A binder to this site on human profilin-1 faced a mixed chemical problem: on a largely helical surface, aromatic rings, alanines and a methionine lay among polar and charged groups. It had to cover the nonpolar atoms without leaving their polar neighbours stripped of water and short of partners. All structures and binding effects described here were computed rather than measured.

Target sequence: AGWNAYIDNLMADGTCQDAAIVGYKDSPSVWAAVPGKTFVNITPAEVGVLVGKDRSSFYVNGLTLGGQKCSVIRDSLLQDGEFSMDLRTKSTGGAPTFNVTVTKTDKTLVLLMGKEGVHGGLINKKCYEMASHLRRSQY

Starting binder, 74 residues: SEIDRINRELVEIARRLNERTISPEELERLERRYFEVKERLKREIGGRERLPPDHSIAVFWIEQIREKIRRRRQ

This is the structural model for those sequences.
Amino acid sequence: AGWNAYIDNLMADGTCQDAAIVGYKDSPSVWAAVPGKTFVNITPAEVGVLVGKDRSSFYVNGLTLGGQKCSVIRDSLLQDGEFSMDLRTKSTGGAPTFNVTVTKTDKTLVLLMGKEGVHGGLINKKCYEMASHLRRSQY
Amino acid sequence: SEIDRINRELVEIARRLNERTISPEELERLERRYFEVKERLKREIGGRERLPPDHSIAVFWIEQIREKIRRRRQ
């Protein structure tokens, strides 16, 4: 019930391995996420990096989401009409990497991580469409 | 609750529509279920203009499922 139903929607087509809805205002917190995965562990500090005014340091240093190191590919998270950020997980030793999109609405961040081999364009589209729905629903 | 049952059915319908192969008979059955659930949702919402999250996501499911069915029609 509640926000967990949004996770069910995001996960239903089998393209994603992780998903979360995160509140970023006042005291940031994870409202819902896939249990036992990465995004459930997102911290207020990590949220602060995502919505913060510094939009350049993370291109040099990367950022983390639930402790998972990520490279920032493209940032339009604070940009009207876009409100999206594309990232890729970092790996060592040749382990696979995964495409990640974050979108921002008035009250939430929506995060998606694709399974191995899932194209970043698909993940971006899914995340963008959910954010558009949430915006129409006054969230 | 009714909204919980509606959402569970919508998840089931969407997951079946994501399967690689679906017979024409199964597609028709899924579309019938979809219309029945859509009517149940309309009654559950009534005339409300602001929807709680559970009702809001059900509306999103209805939109997504309609598009999936449309894409499968040859």
């Amino acid at each position: 019930a509640g926000w967990n139903a949004y996770i069910d929607n995001l996960m239903a087509d089998g393209t994603c391995q992780d998903a979360a809805i995160v509140g970023y205002k006042d005291s940031p917190s994870v409202w819902a996420a896939v249990p036992g995965k990465t995004f459930v562990n997102i911290t207020p500090a990590e949220v602060g990096v995502l919505v913060g005014k510094d939009r350049s340091s993370f291109y040099v240093n990367g950022l983390t989401l639930g402790g998972q190191k990520c490279s920032v590919i493209r940032d339009s998270l604070l940009q009207d009409g876009e409100f999206s950020m594309d990232l890729r997980t970092k790996s060592t030793g040749g382990a696979p990497t995964f495409n990640v999109t974050v979108t921002k609405t008035d009250k939430t961040l929506v995060l998606l991580m694709g399974k191995e081999g899932v194209h970043g364009g698909l993940i971006n589209k899914k995340c963008y469409e959910m954010a558009s729905h949430l915006r129409r629903s006054q969230y | 609750s009714e909204i919980d049952r509606i959402n569970r059915e919508l998840v089931e319908i969407a997951r079946r529509l994501n399967e690689r192969t679906i017979s024409p008979e199964e597609l028709e059955r899924l579309e019938r279920r979809y219309f029945e659930v859509k009517e149940r949702l309309k009654r559950e919402i009534g005339g409300r203009e602001r929807l709680p999250p559970d009702h809001s996501i059900a509306v999103f499911w209805i939109e997504q499922i309609r598009e999936k069915i449309r894409r499968r029609r040859q």

The starting design, the initial reference, met the target mainly through helix 3, with Asn18 reaching in from helix 1. Each mutant was made from, and compared with, the best design up to that point.

The first mutant changed Phe60 to Arg and Arg71 to Trp, both on helix 3, and computed binding went down. Phe60 had rested against profilin's Asn9, Met130 and His133. Arginine kept only His133 of these and formed a salt bridge with target Glu129, but also brought positive charge near target Arg136. Trp71 removed a charge near profilin's Lys125 without finding a lasting partner. The salt bridge apparently did not repay the lost packing.

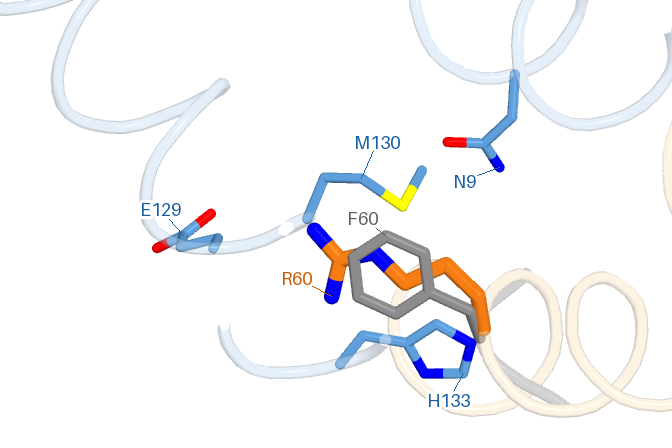
Phe60 to Arg beside target Asn9, Glu129, Met130 and His133, with the old side chain gray, the new one orange and target residues blue. These views use one predicted model apiece and draw its polar contacts as dashes; the text goes by what most predictions agree on, which may be fewer bonds.

With loop residue Pro52 changed to Met and Phe60 to Ile, the design came out far behind in the prediction. Proline had grazed profilin's Tyr139, whereas methionine held no contact. Ile60 still reached target Met130 and His133, exchanging Asn9 for Tyr6, but the binder's Pro53 came off target Trp3 and Tyr139. Either a looser loop or the missing aromatic ring could have been responsible.

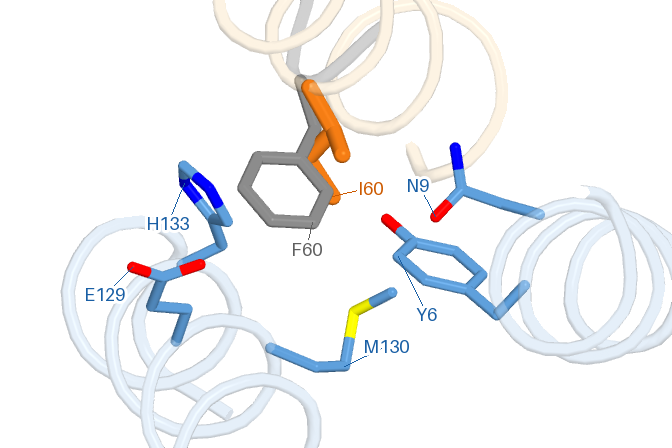
Phe60 to Ile, with target Tyr6, Asn9, Met130 and His133.

The helix 3 replacements Asp54 to Asn and Phe60 to Tyr were expected to help slightly, and both entered the reference. Tyrosine preserved the ring's packing partners. Asp54 had touched profilin's Ala1 and hydrogen-bonded to its Gly2 backbone, while asparagine only brushed Gly2 and Ala5, so the contacts did not explain the gain.

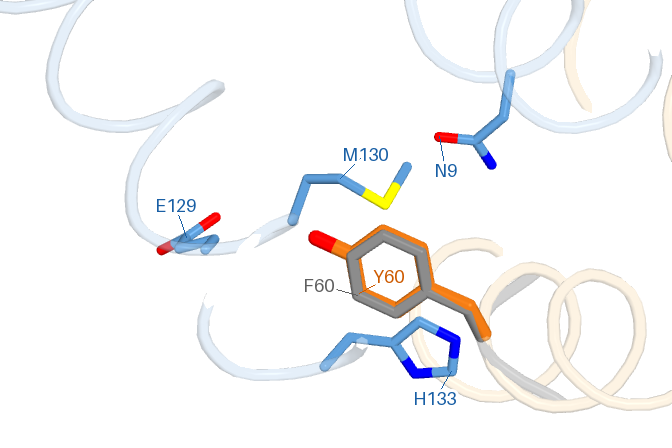
Phe60 to Tyr, with target Asn9, Met130 and His133.

Changing Ile45 to Glu on helix 2 and Asn54 to Glu left computed binding about level, and the reference stood. Position 45 had no persistent target contact in either form. Glu54 settled against profilin's Gly2 and the binder's Arg50 reached target Gln138 and Tyr139, perhaps offsetting the loss of hydrogen bonds from binder Ser56 to target His133 and Ser137.

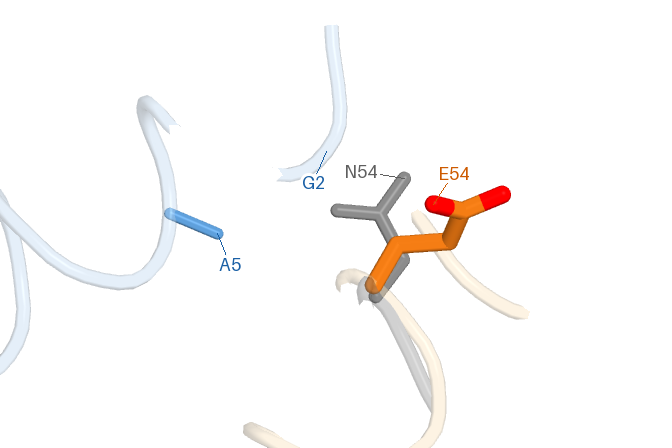
Asn54 to Glu, with target Gly2 and Ala5.

Asn18 to Asp, together with Trp61 to Gln on helix 3, was predicted to destabilize the complex greatly. Position 18 lost its contact with profilin's Asp13, plausibly because the carboxylates repelled each other. Glutamine hydrogen-bonded to target Asn9 but gave up the indole's packing against Asn9 and Ala12, probably a poor exchange where water competes for hydrogen bonds.

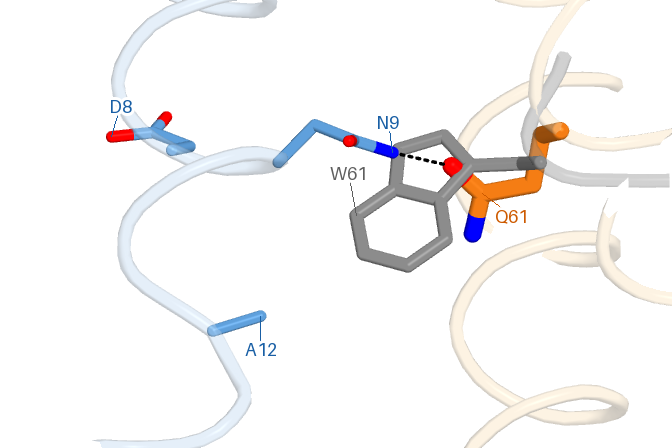
Trp61 to Gln, with target Asp8, Asn9 and Ala12.

Returning Tyr60 to Phe on its own made little difference to the prediction, so the reference kept tyrosine. Both rings lay against profilin's Asn9, Met130 and His133, suggesting that the hydroxyl was dispensable.

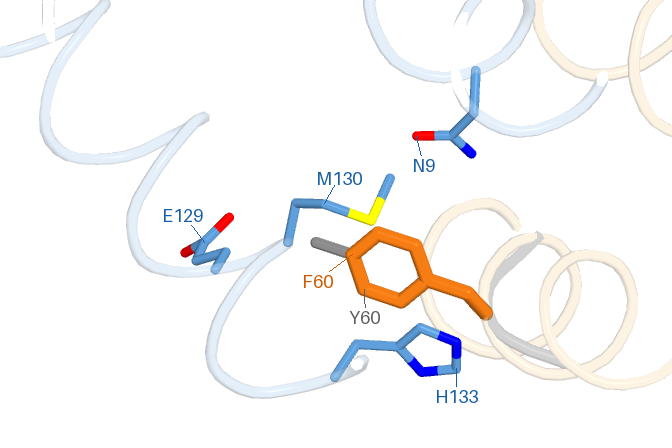
Tyr60 to Phe, with target Asn9, Met130 and His133.

When Tyr60 to Phe was combined with Trp61 to Phe, computed binding went up, and this mutant became the reference. Since the replacement at 60 had been neutral alone, the gain pointed to Phe61. The smaller ring kept target Asn9 and released Ala12, while Phe60 drew away from Asn9. Helix 1 made new contacts: its Asn7 met profilin's Ala5, its Val11 met Asp8, and its Asn18 hydrogen-bonded to the Ala12 backbone. Removing the bulky indole may have let that helix approach.

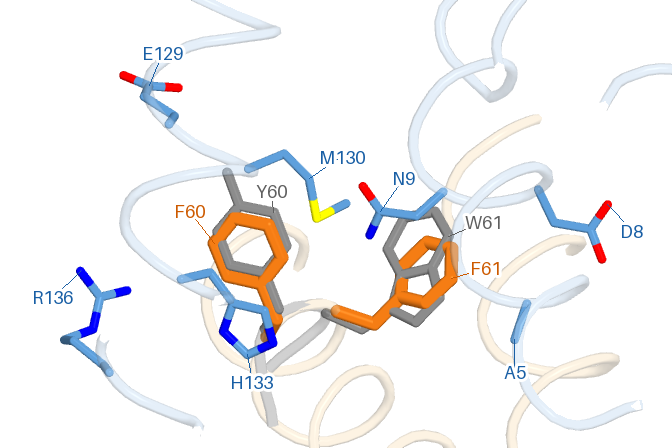
Tyr60 to Phe and Trp61 to Phe, with target Ala5, Asp8, Asn9, Met130 and His133.

A mutant carrying Asn18 to Asp and Phe61 to Tyr was expected to be a weaker binder. Tyrosine still lay against profilin's Asn9, but Asp18 lost hold of target Ala12 and Asp13, and the binder's Asn7 and Val11 also disengaged. Charge repulsion or the added hydroxyl could have displaced helix 1.

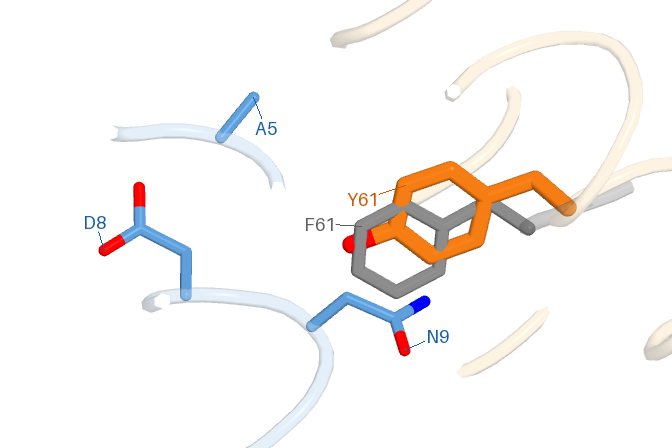
Phe61 to Tyr, with target Ala5, Asp8 and Asn9.

Computed binding went down with Phe60 to His and Phe61 to His. His60 retained profilin's His133 but lost Met130, while His61 stayed against target Asn9 and added a hydrogen bond to it. The binder's Ile57 also left target Ala5. Smaller, more polar rings seemed to cover this surface less well.

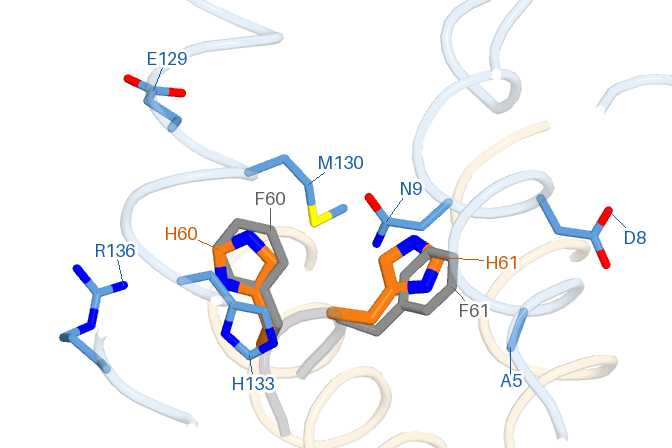
Phe60 to His and Phe61 to His, with target Asn9, Met130 and His133.

Near the start of helix 3, Pro53 to Val and Asn54 to Ser came out roughly even in the prediction and were not retained. Like proline, valine packed against profilin's Trp3 and Tyr139 and hydrogen-bonded through its backbone to Tyr6. Serine merely skimmed target Gly2, where asparagine had packed. Binder Ser56 lost hydrogen bonds to target His133 and Ser137 without an evident net cost.

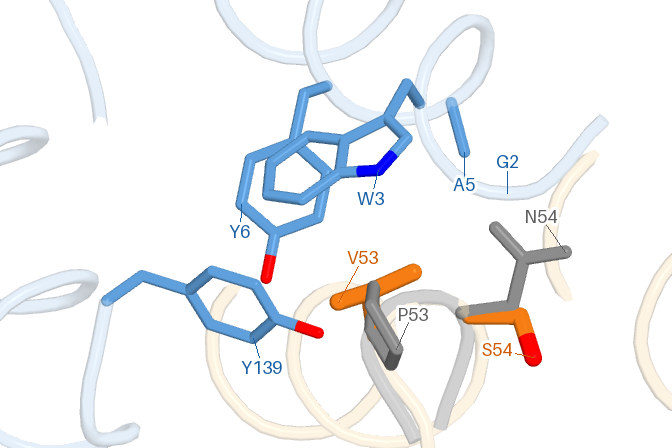
Pro53 to Val and Asn54 to Ser, with target Gly2, Trp3, Tyr6 and Tyr139.

Ala14 to Met on helix 1, paired with Ser56 to Tyr on helix 3, probably lowered computed binding. Methionine made fuller contact with profilin's Ala12 than alanine had. Tyrosine spread over target His133, Arg136 and Ser137, exchanging serine's side-chain hydrogen bonds to His133 and Ser137 for bonds to His133 involving backbone atoms. The extra contact brought no predicted benefit, perhaps because this polar niche suited a small residue.

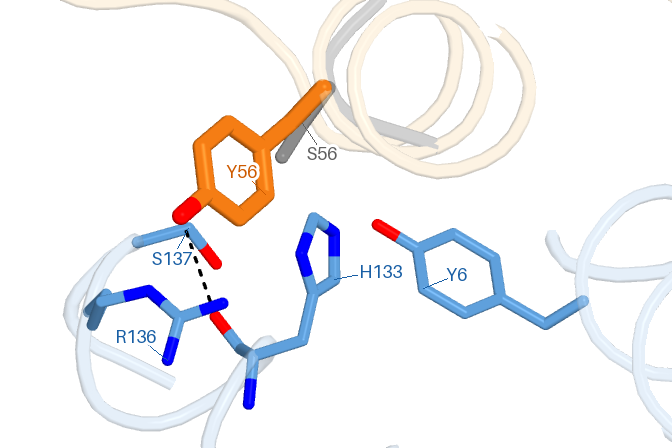
Ser56 to Tyr, with target Tyr6, His133, Arg136 and Ser137.

The mutant with Asn18 to Ser and Val37 to Ile came out slightly ahead in the prediction and became the reference. Serine stayed against profilin's Asp13 but lacked asparagine's hydrogen bond to the Ala12 backbone. Position 37, on helix 2, did not engage the target before or after. Nothing in these contacts accounted for the improvement.

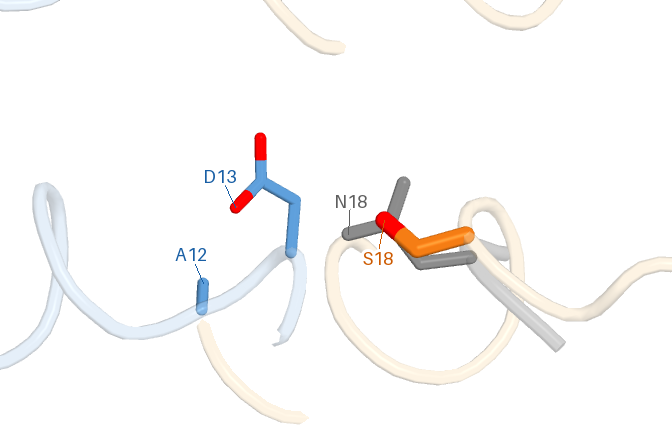
Asn18 to Ser, with target Ala12 and Asp13.

The single replacement Ile57 to Tyr, on helix 3, sent computed binding sharply down. Isoleucine had nestled among profilin's Ala5, Tyr6, Asn9 and Met130, bridging helices from opposite ends of the target chain. With tyrosine, the binder could not be placed reliably at all, most likely because the ring was too large for that space.

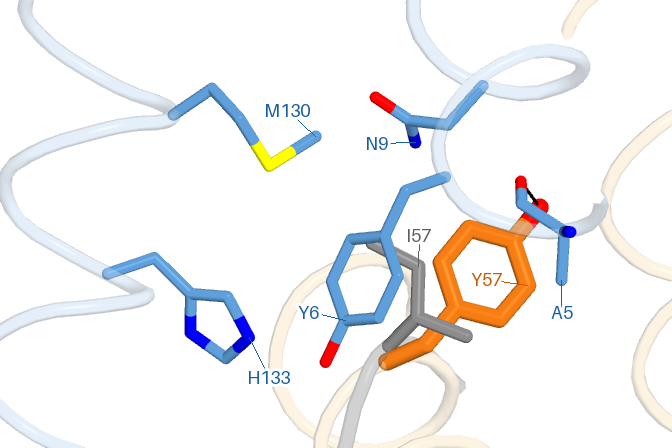
Ile57 to Tyr, with target Ala5, Tyr6, Asn9 and Met130.

Ser56 to Thr with Ile57 to Val was expected to hurt slightly. Threonine lost serine's hydrogen bonding to profilin's His133 and made only glancing contacts. Valine kept target Ala5, Tyr6 and Asn9 but, one carbon smaller than isoleucine, fell short of Met130. Either loss could have explained the small decline.

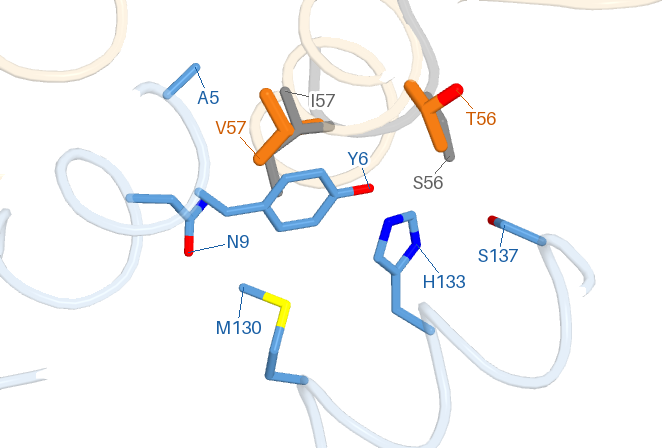
Ser56 to Thr and Ile57 to Val, with target Tyr6, Met130, His133 and Ser137.

Changing Ala14 to Lys and Ser18 to Asp was predicted to destabilize the complex slightly. Lysine leaned on profilin's Ala12, which alanine had hardly reached. Asp18 kept serine's contact with target Asp13 but put negative charges side by side. Repulsion there would also fit the earlier Asp18 mutants, although this replacement was never made alone.

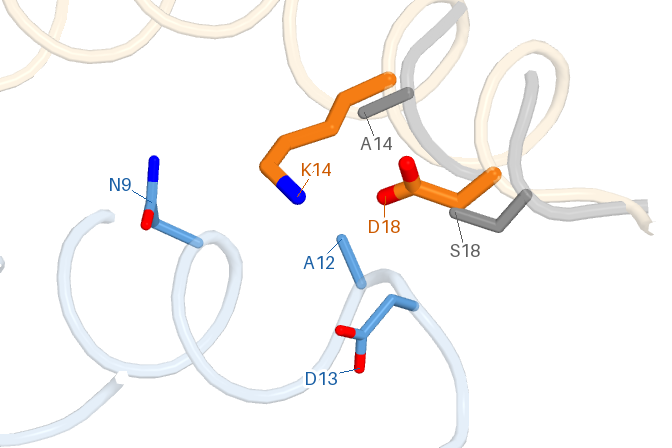
Ala14 to Lys and Ser18 to Asp, with target Ala12 and Asp13.

With Val11 to Leu on helix 1, computed binding went up, and the replacement was kept. Valine had only brushed profilin's Asp8 in the reference, whereas the longer leucine packed against both Asp8 and Ala12. Along helix 3, Ser56 regained its hydrogen bond to target Tyr6, Phe60 its contact with Asn9, and Glu63 its salt bridge with Arg136. Better filling under helix 1 may have helped seat the whole binder.

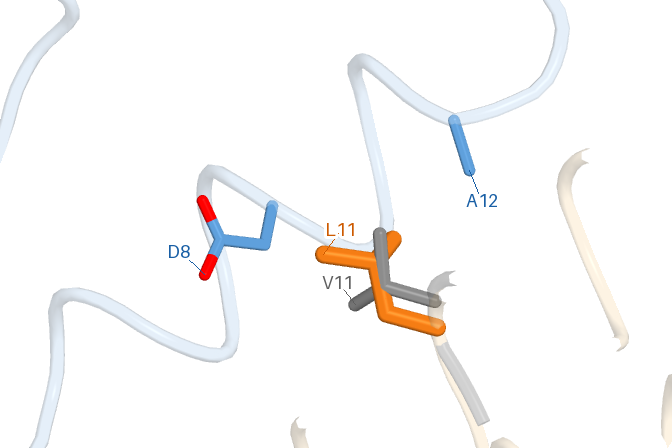
Val11 to Leu, with target Asp8 and Ala12.

That mutant was the best overall and came out far ahead of the start in the prediction, with a confidently modelled interface. It carried Val11 to Leu, Asn18 to Ser, Val37 to Ile, Asp54 to Asn and Trp61 to Phe.

Final binder: SEIDRINRELLEIARRLSERTISPEELERLERRYFEIKERLKREIGGRERLPPNHSIAVFFIEQIREKIRRRRQ

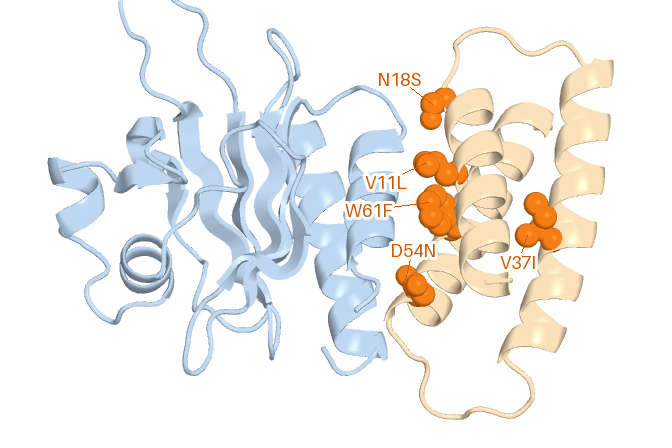
The whole final complex, with the target pale blue, the binder pale orange and side chains that differ from the start as orange spheres.

The predictions favored a binder with closely fitted nonpolar side chains on helix 3: isoleucine at 57 between profilin's Tyr6 and Met130, phenylalanine or tyrosine at 60 over its Met130 and His133, and phenylalanine at 61 against its Asn9. Around these, the best design kept a small hydrogen-bonding serine at 56 and proline at 53 against target Trp3. Its Glu63 paired with target Arg136 and its Gln64 with Asn9, though neither was varied. On helix 1, the predictions favored leucine at 11 to reach profilin's Asp8 and Ala12, and a neutral residue at 18 beside its Asp13. The clearest thing to avoid was a bulky ring at 57. On the less direct evidence of paired replacements, the predictions also argued against aspartate at 18, larger residues at 56, arginine, isoleucine or histidine at 60, and more polar side chains at 61, even when they offered a new hydrogen bond or salt bridge.